A single tryptophan sits on one strand of this target, a cold-shock protein from Alphaproteobacteria, with other aromatic side chains on the strands nearby. The starting binder is a helical miniprotein of 94 residues. No experimental measurements are used here, so every structure and binding effect is a computational prediction.

Target sequence: MQKGNVAWFSAGKGFGFITPEGSSEDIYINIKIVRDAGFEALESGQAVGYETGEGQDGRPSVVKLTLL

Starting binder: NQDDDDEEDEIERLMMYIAYQLIRLRKYLQKKIKKAASEDPKSKYLKKLVKLFDQVIELMNELMDNPFTIEELRKYVKKIKEIKKALREAEKNQ

Here is the predicted structure of the unmutated complex.
């Protein structure tokens, strides 16, 4: 399980980004992943655990979210 | 329809690109502002960085709250380029 903080999230737009601990390369998260974890939204700055997978165009994306 | 799906995909790609660029600019400016404030809290350089940071925050809020067309999203790409140019100019004069 990787750890990070929510950089930005919009429920209206249906996505956001997570800033990994120790990295400046933010990772995309779709609202479907947030809902799979049982939530409707994330707050900016919120601490989260997550797992990454391969996303569009080879960029990593969050495939599992865990709230800390 | 294929045309509708392609337009929605392009809008989503542009929004993701814009959001990503703004988040990176925010983080960069936060670091530069912190350093500049510790070196000289009254510098003109710091004031320029804070102004650019405020512009980035404003664009992020607008992106979150408003629906956008492709044309409007292209204007945000242009605004981001202008912010990056102003930042390069401020750094050259530092």
């Amino acid at each position: 399980m990787q750890k990070g903080n929510v950089a930005w999230f919009s429920a209206g737009k249906g996505f956001g980004f997570i800033t990994p601990e120790g990295s400046s390369e933010d990772i995309y998260i779709n609202i479907k992943i947030v809902r799979d974890a049982g939530f409707e939204a994330l707050e900016s700055g919120q601490a989260v655990g997550y797992e990454t997978g391969e996303g569009q165009d080879g960029r990593p994306s969050v495939v599992k979210l865990t709230l800390l | 329809n294929q045309d509708d799906d392609d337009e929605e995909d392009e809008i989503e790609r542009l929004m993701m690109y814009i959001a990503y660029q703004l988040i990176r600019l925010r983080k960069y400016l936060q670091k530069k502002i912190k350093k500049a404030a510790s070196e000289d809290p009254k510098s003109k350089y710091l004031k320029k960085l804070v102004k650019l940071f405020d512009q980035v925050i404003e664009l992020m809020n607008e992106l979150m709250d408003n629906p956008f067309t492709i044309e409007e999203l292209r204007k945000y790409v242009k605004k981001i380029k202008e912010i990056k140019k102003a930042l390069r100019e401020a750094e050259k004069n530092q």

All mutations are in the binder. Each candidate is built from, and compared with, the current lead, meaning the best design so far. At first this is the starting binder, which has no reliable modelled position on the target.

## Candidate 1: positions 16 and 20

M16Y and Y20M leave predicted affinity about the same. They swap a flexible side chain and an aromatic one along helix 1, but neither version docks convincingly, so there are no contacts to compare. The starting binder remains the current lead.

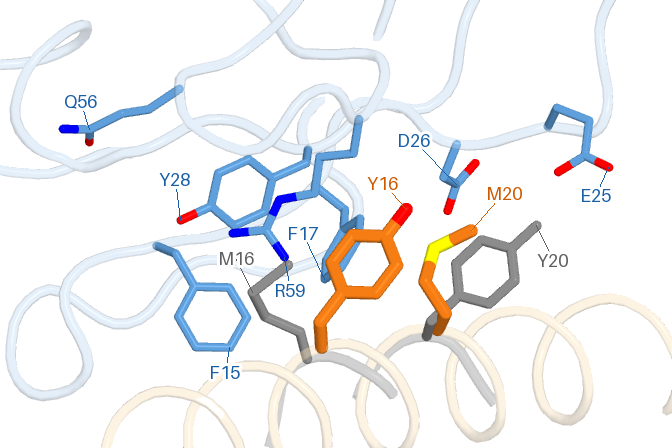
M16Y and Y20M near target F15, F17, Y28 and R59, with old side chains gray, new ones orange and target residues blue. Only one of the repeated predictions is pictured each time, with dashes for its possible hydrogen bonds; a bond that most other predictions lack is treated as absent in the text.

## Candidate 2: positions 27, 63 and 64

With K27R, L63F and M64D, predicted affinity is far higher, and this becomes the current lead. A defined complex now appears. On helix 1, R27 forms a salt bridge with target D26 and hydrogen bonds to target T19 and the S24 backbone, a role suited to arginine's broad, charged tip. On helix 2, F63 rests against target W8 and K13, while D64 touches W8 and hydrogen bonds to target S10. Any of the three mutations may contribute.

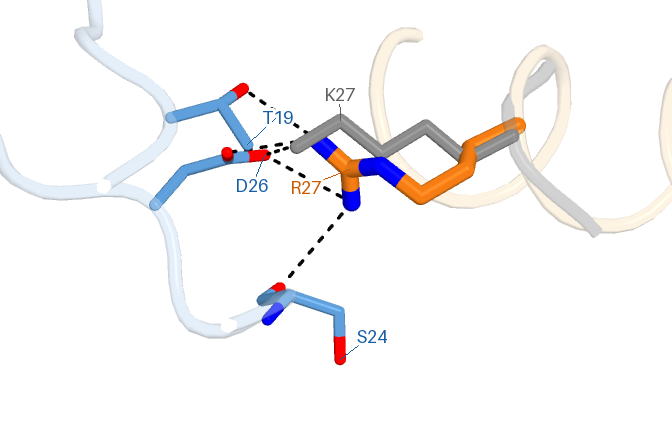
K27R with target T19, S24 and D26.

## Candidate 3: positions 19 and 20

Predicted affinity is higher with A19M and Y20R, and both are carried forward. M19 meets the same target aromatics as the alanine, W8, F15 and F17, and its longer side chain may fill the space better. R20 keeps the tyrosine's contact with F17 and trades a hydrogen bond to target E25 for one to the target's D26 backbone. It also lies against target R59, so the pair gains despite bringing like charges together.

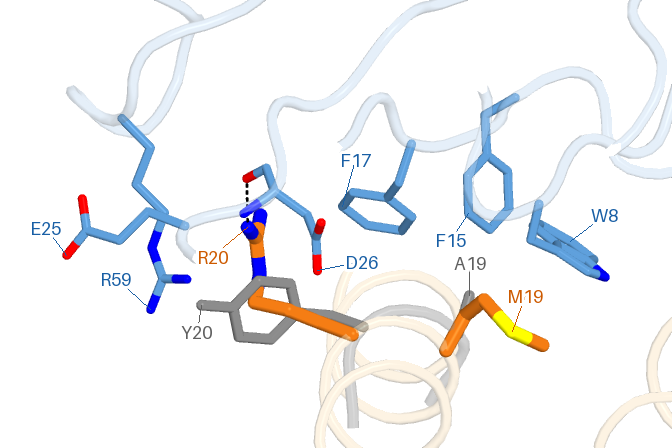
Y20R and A19M with target W8, F15, F17, E25, D26 and R59.

## Candidate 4: positions 20, 26, 60 and 64

Combining R20A, R26D, M60Y and D64Y gives far lower predicted affinity, and the candidate is discarded. No dependable complex remains. In the current lead, R20 covers target F17, R26 hydrogen bonds to the target's A7 backbone, M60 touches target W8 and D64 bonds to target S10. Disturbing both helices at once leaves the cause unresolved.

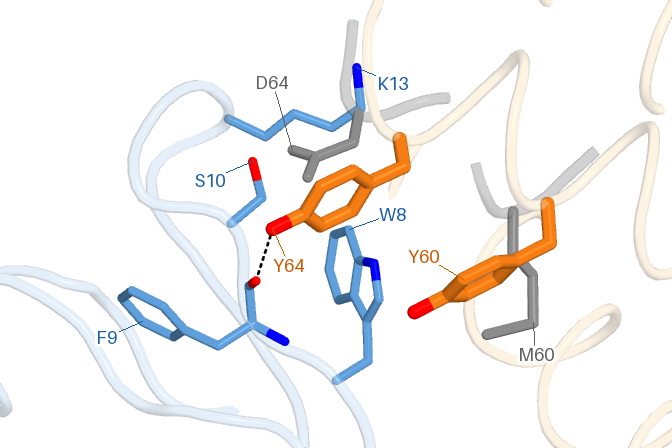
D64Y and M60Y with target W8, F9, S10 and K13.

## Candidate 5: positions 17 and 30

Y17E and Q30G make no clear difference to predicted affinity, so the current lead stands. E17 forms a salt bridge with target R59 where the tyrosine had no steady partner, and position 30 stays out of contact. Exposed charges are already well solvated by water, which may explain why pairing them brings so little.

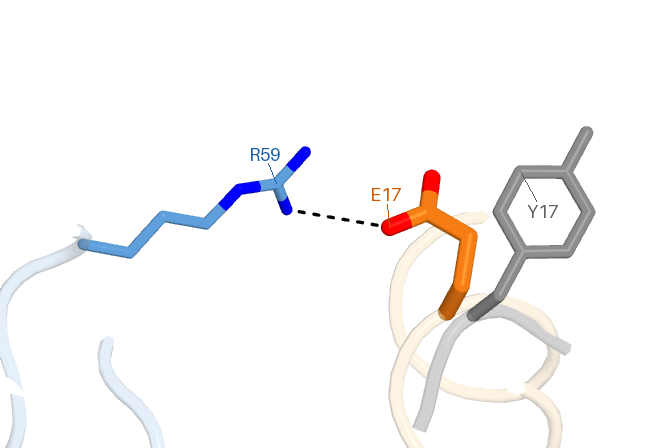
Y17E with target R59.

## Candidate 6: positions 26 and 64

Predicted affinity is far lower after R26S and D64N, and neither is kept. The short serine loses the arginine's hydrogen bond to the target's A7 backbone. N64 resembles aspartate in shape but lacks its charge, and it bonds to target W8 in place of S10. Either lost bond could matter.

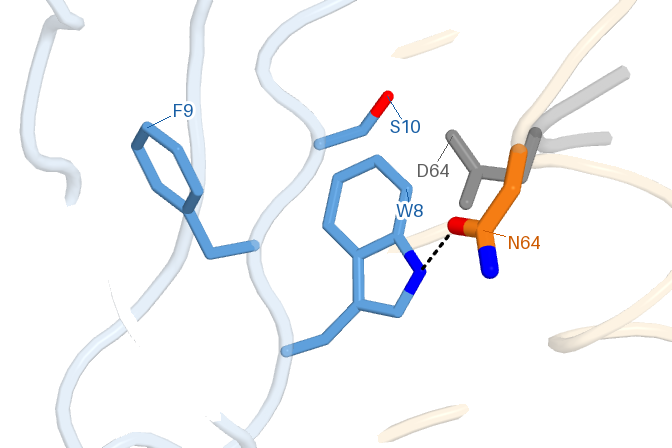
D64N with target W8, F9 and S10.

## Candidate 7: positions 66 and 67

The loop mutations N66D and P67N leave predicted affinity essentially unchanged and are not adopted. D66 makes a salt bridge with target K13, replacing a backbone hydrogen bond to the same residue, while N67 loses the proline's glancing contact with it. One polar interaction seems simply to stand in for another.

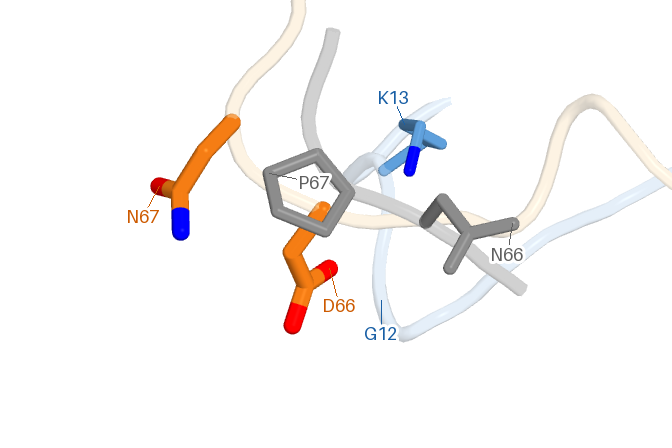
N66D and P67N with target G12 and K13.

## Candidate 8: positions 26 and 27

R26N and R27N together give far lower predicted affinity, so both arginines stay. N26 no longer holds the target's A7 backbone. N27 only grazes target D26, giving up the salt bridge and the hydrogen bonds to target T19 and S24. Asparagine is polar, but probably lacks the reach and charge these positions use.

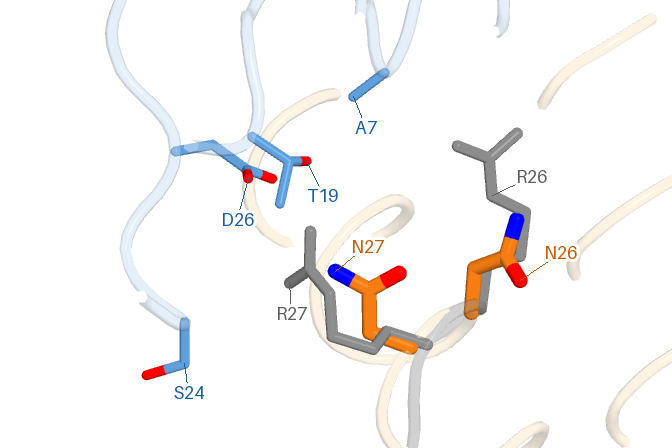
R27N and R26N with target A7, T19, S24 and D26.

## Candidate 9: positions 23 and 63

With I23V and F63L, predicted affinity is lower, and the pair is set aside. I23 touches target A7, W8 and F17, whereas the smaller valine reaches only W8. L63 bonds to target K13 through its backbone but lacks the phenylalanine's contact with W8. Binder M19 also slips off target F17. Thinner coverage of the aromatic surface is a plausible cause in this setting.

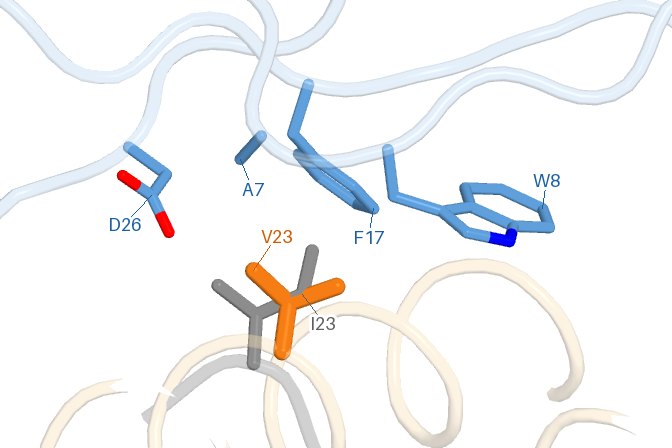
I23V with target A7, W8, F17 and D26.

## Candidate 10: positions 23, 27, 67 and 68

The set I23K, R27M, P67S and F68L has far lower predicted affinity and is rejected. The binder no longer settles in a credible position. Lysine brings a charge to a position that faced target W8 and F17, and methionine cannot form the salt bridge to target D26. The loop mutations also replace residues touching target K13, so several explanations remain open.

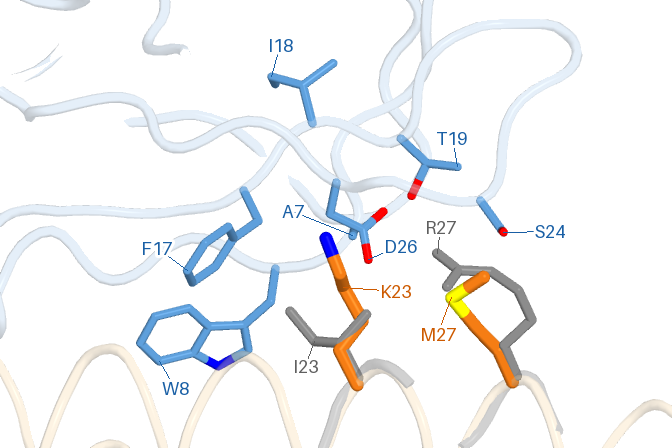
I23K and R27M laid onto the earlier design's pose, with target A7, W8, F17, T19, S24 and D26.

## Candidate 11: positions 63 and 68

Predicted affinity is lower for F63E with F68W, and the current lead is unchanged. W68 lies against target K13 as the phenylalanine did, but E63 leaves target W8 and finds no stable partner. Binder D64 also loses its bond to target S10, and R27 loses target S24. New backbone hydrogen bonds from binder M60 and E62 apparently do not compensate.

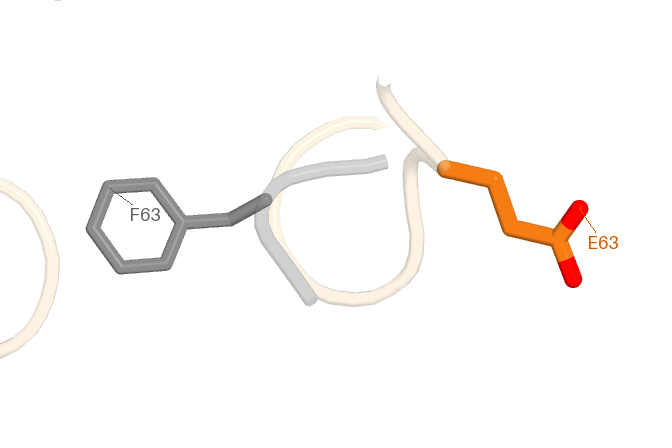
F63E, with the old binder laid onto the new pose and no target residue close enough to be drawn.

## Candidate 12: positions 16, 17, 67 and 83

M16I, Y17E, P67D and I83L yield higher predicted affinity and a new current lead. I16 touches target F15 as well as Y28, which the methionine already reached. E17 pairs with target R59, and D67 turns a marginal contact with target K13 into a salt bridge. L83, on helix 3, makes no steady target contact. Binder F63 gains target F15, while a few contacts elsewhere lapse. Y17E brought no gain in candidate 5, which hints at a role for the other mutations without isolating one.

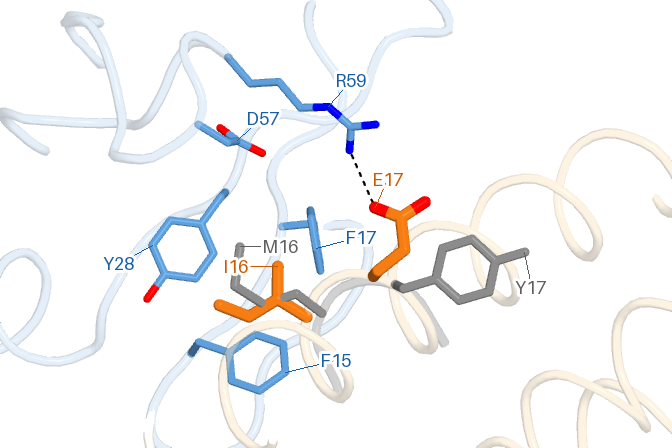
M16I and Y17E with target F15, F17, Y28, D57 and R59.

## Candidate 13: positions 60 and 63

Predicted affinity is higher with M60I and F63L, and both join the current lead. I60 takes over the methionine's contact with target W8. L63 keeps a backbone hydrogen bond to target K13 but gives up the ring's contacts with target W8 and F15, and binder M19 and I23 lose target F17. These contacts do not explain the gain. F63L also appeared in candidate 9, so its effect may depend on its neighbours.

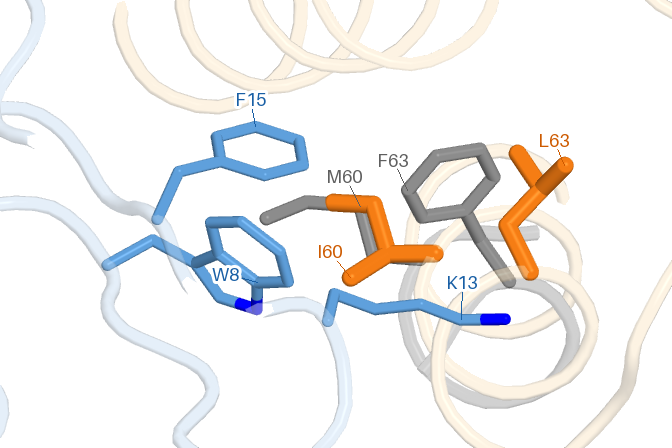
F63L and M60I with target W8, K13 and F15.

## Candidate 14: positions 27 and 63

For R27F with L63I, predicted affinity is lower, and neither is retained. F27 still lies against target S24, but its ring can provide neither the hydrogen bond to that backbone nor the salt bridge with target D26. I63 preserves the backbone bond to target K13, making the arginine the likelier loss.

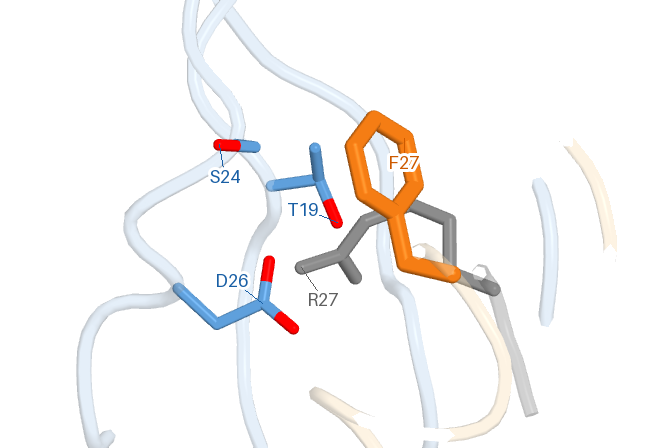
R27F with target T19, S24 and D26.

## Candidate 15: positions 19 and 23

M19I and I23R result in far lower predicted affinity and are dropped. The model no longer places the binder reliably. Both original residues touch target W8, and M19 also meets target F15. A branched isoleucine may fit poorly where flexible methionine sat, and arginine adds bulk and charge to a nonpolar contact.

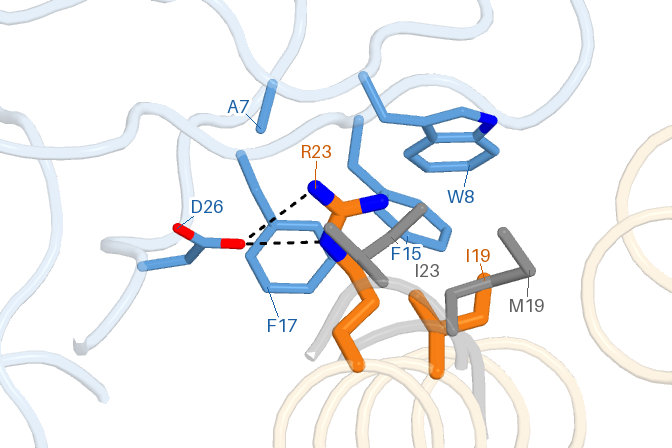
I23R and M19I with target A7, W8, F15, F17 and D26.

## Candidate 16: positions 23, 27 and 60

Predicted affinity is far lower with I23G, R27A and I60L, so the current lead holds. Again there is no trustworthy complex. Glycine removes a side chain from target W8 and tends to destabilize helices, while alanine cannot pair with target D26. The milder change at position 60, also beside W8, cannot be judged separately.

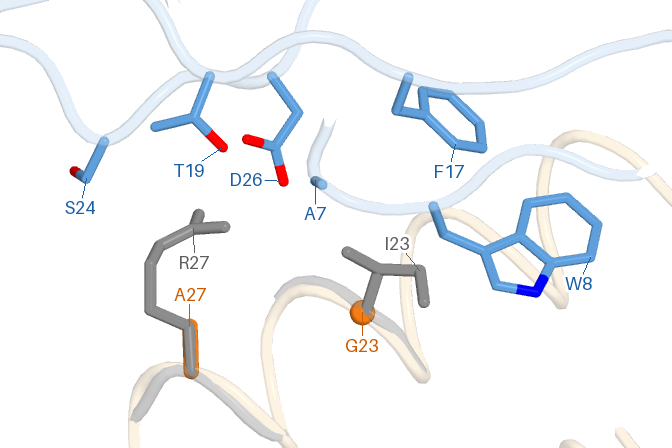
R27A and I23G laid onto the earlier design's pose, with target A7, W8, F17, T19, S24 and D26.

## Candidate 17: positions 23, 24, 69 and 84

I23V, R24S, T69S and K84Q leave predicted affinity about level and are not taken up. V23 retains target W8, the isoleucine's only partner in the current lead, which may be why valine is tolerated here. Binder S24 loses the arginine's salt bridge with target E25 and just brushes target D26, suggesting that this bridge is dispensable. Positions 69 and 84 have no steady target contact.

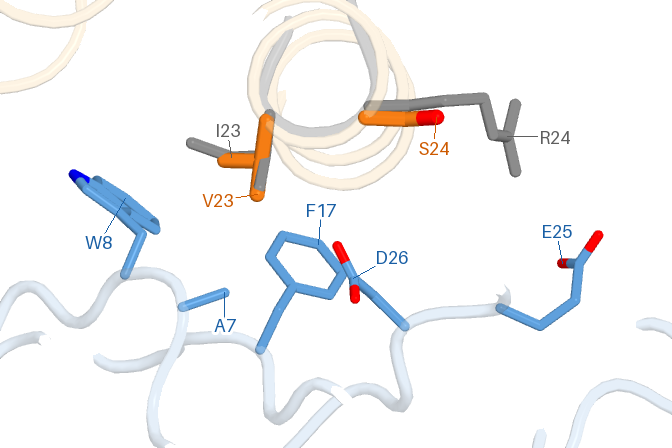
I23V and R24S with target A7, W8, F17, E25 and D26.

## Candidate 18: positions 16 and 26

With I16L and R26K, predicted affinity is lower, and both are left behind. L16 keeps target F15 and Y28 and adds F17. K26 preserves the positive charge but loses the hydrogen bond to the target's A7 backbone. This suggests that arginine's reach and bonding geometry matter beyond its charge, although the leucine could share responsibility.

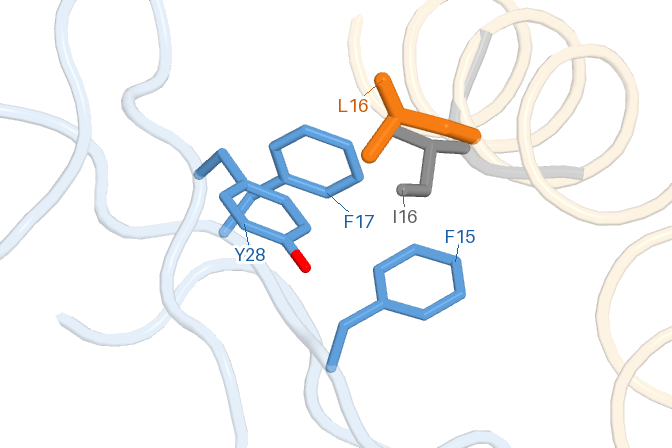
I16L with target F15, F17 and Y28.

## Candidate 19: positions 3 and 30

Predicted affinity holds roughly steady with D3L and Q30G, and the current lead stays. Neither helix 1 position has a lasting target contact before or after mutation. Binder I16 picks up target F17, with no evident benefit.

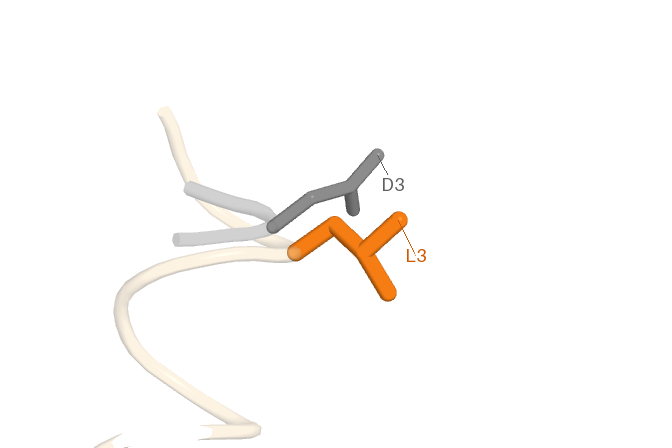
D3L, with no target residue close enough to be drawn.

## The resulting design

Candidate 13 is the best design overall, with a confidently modelled interface and far higher predicted affinity than the start. It carries M16I, Y17E, A19M, Y20R, K27R, M60I, M64D, P67D and I83L, with position 63 back to its original leucine.

Final binder: NQDDDDEEDEIERLMIEIMRQLIRLRRYLQKKIKKAASEDPKSKYLKKLVKLFDQVIELINELDDNDFTIEELRKYVKKIKELKKALREAEKNQ

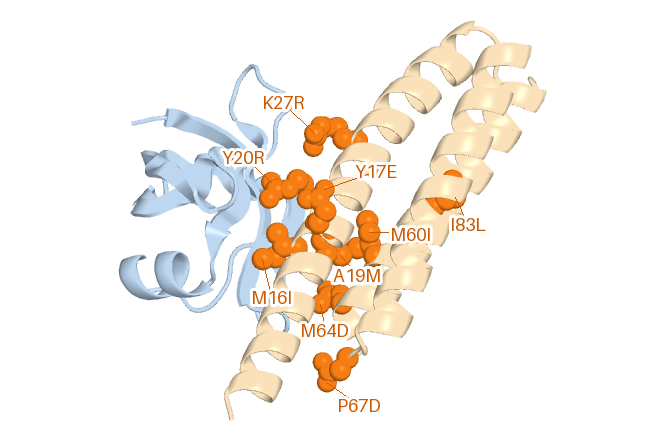
The whole final complex, with the target pale blue, the binder pale orange and side chains that differ from the start as orange spheres.

## What this target wants

The predictions favor nonpolar side chains over the target's aromatic strands. Binder M19, I23 and I60 surround target W8, while I16 and M19 meet target F15, and I16 also touches target Y28. The long side chain of binder R20 lies across target F17. Position 23 can accept valine in some settings, but every candidate with a charge or glycine there has far lower predicted affinity.

Around this patch, the predictions favor specific polar partners: binder R26 for the target's A7 backbone, R27 for target D26 and the S24 backbone, and D64 for target S10. Every candidate replacing one of these has lower predicted affinity, though always alongside other mutations. Binder L63 and N66 hold target K13 through backbone hydrogen bonds. The salt bridges from binder E17, R24 and D67 to target R59, E25 and K13 suit the site, but none is shown to raise predicted affinity alone.

The changes the predictions argue against are replacing the arginines at 26 and 27, even with polar residues, removing the aspartate at 64, and putting a charge at 23 or 63, where nonpolar side chains fare better.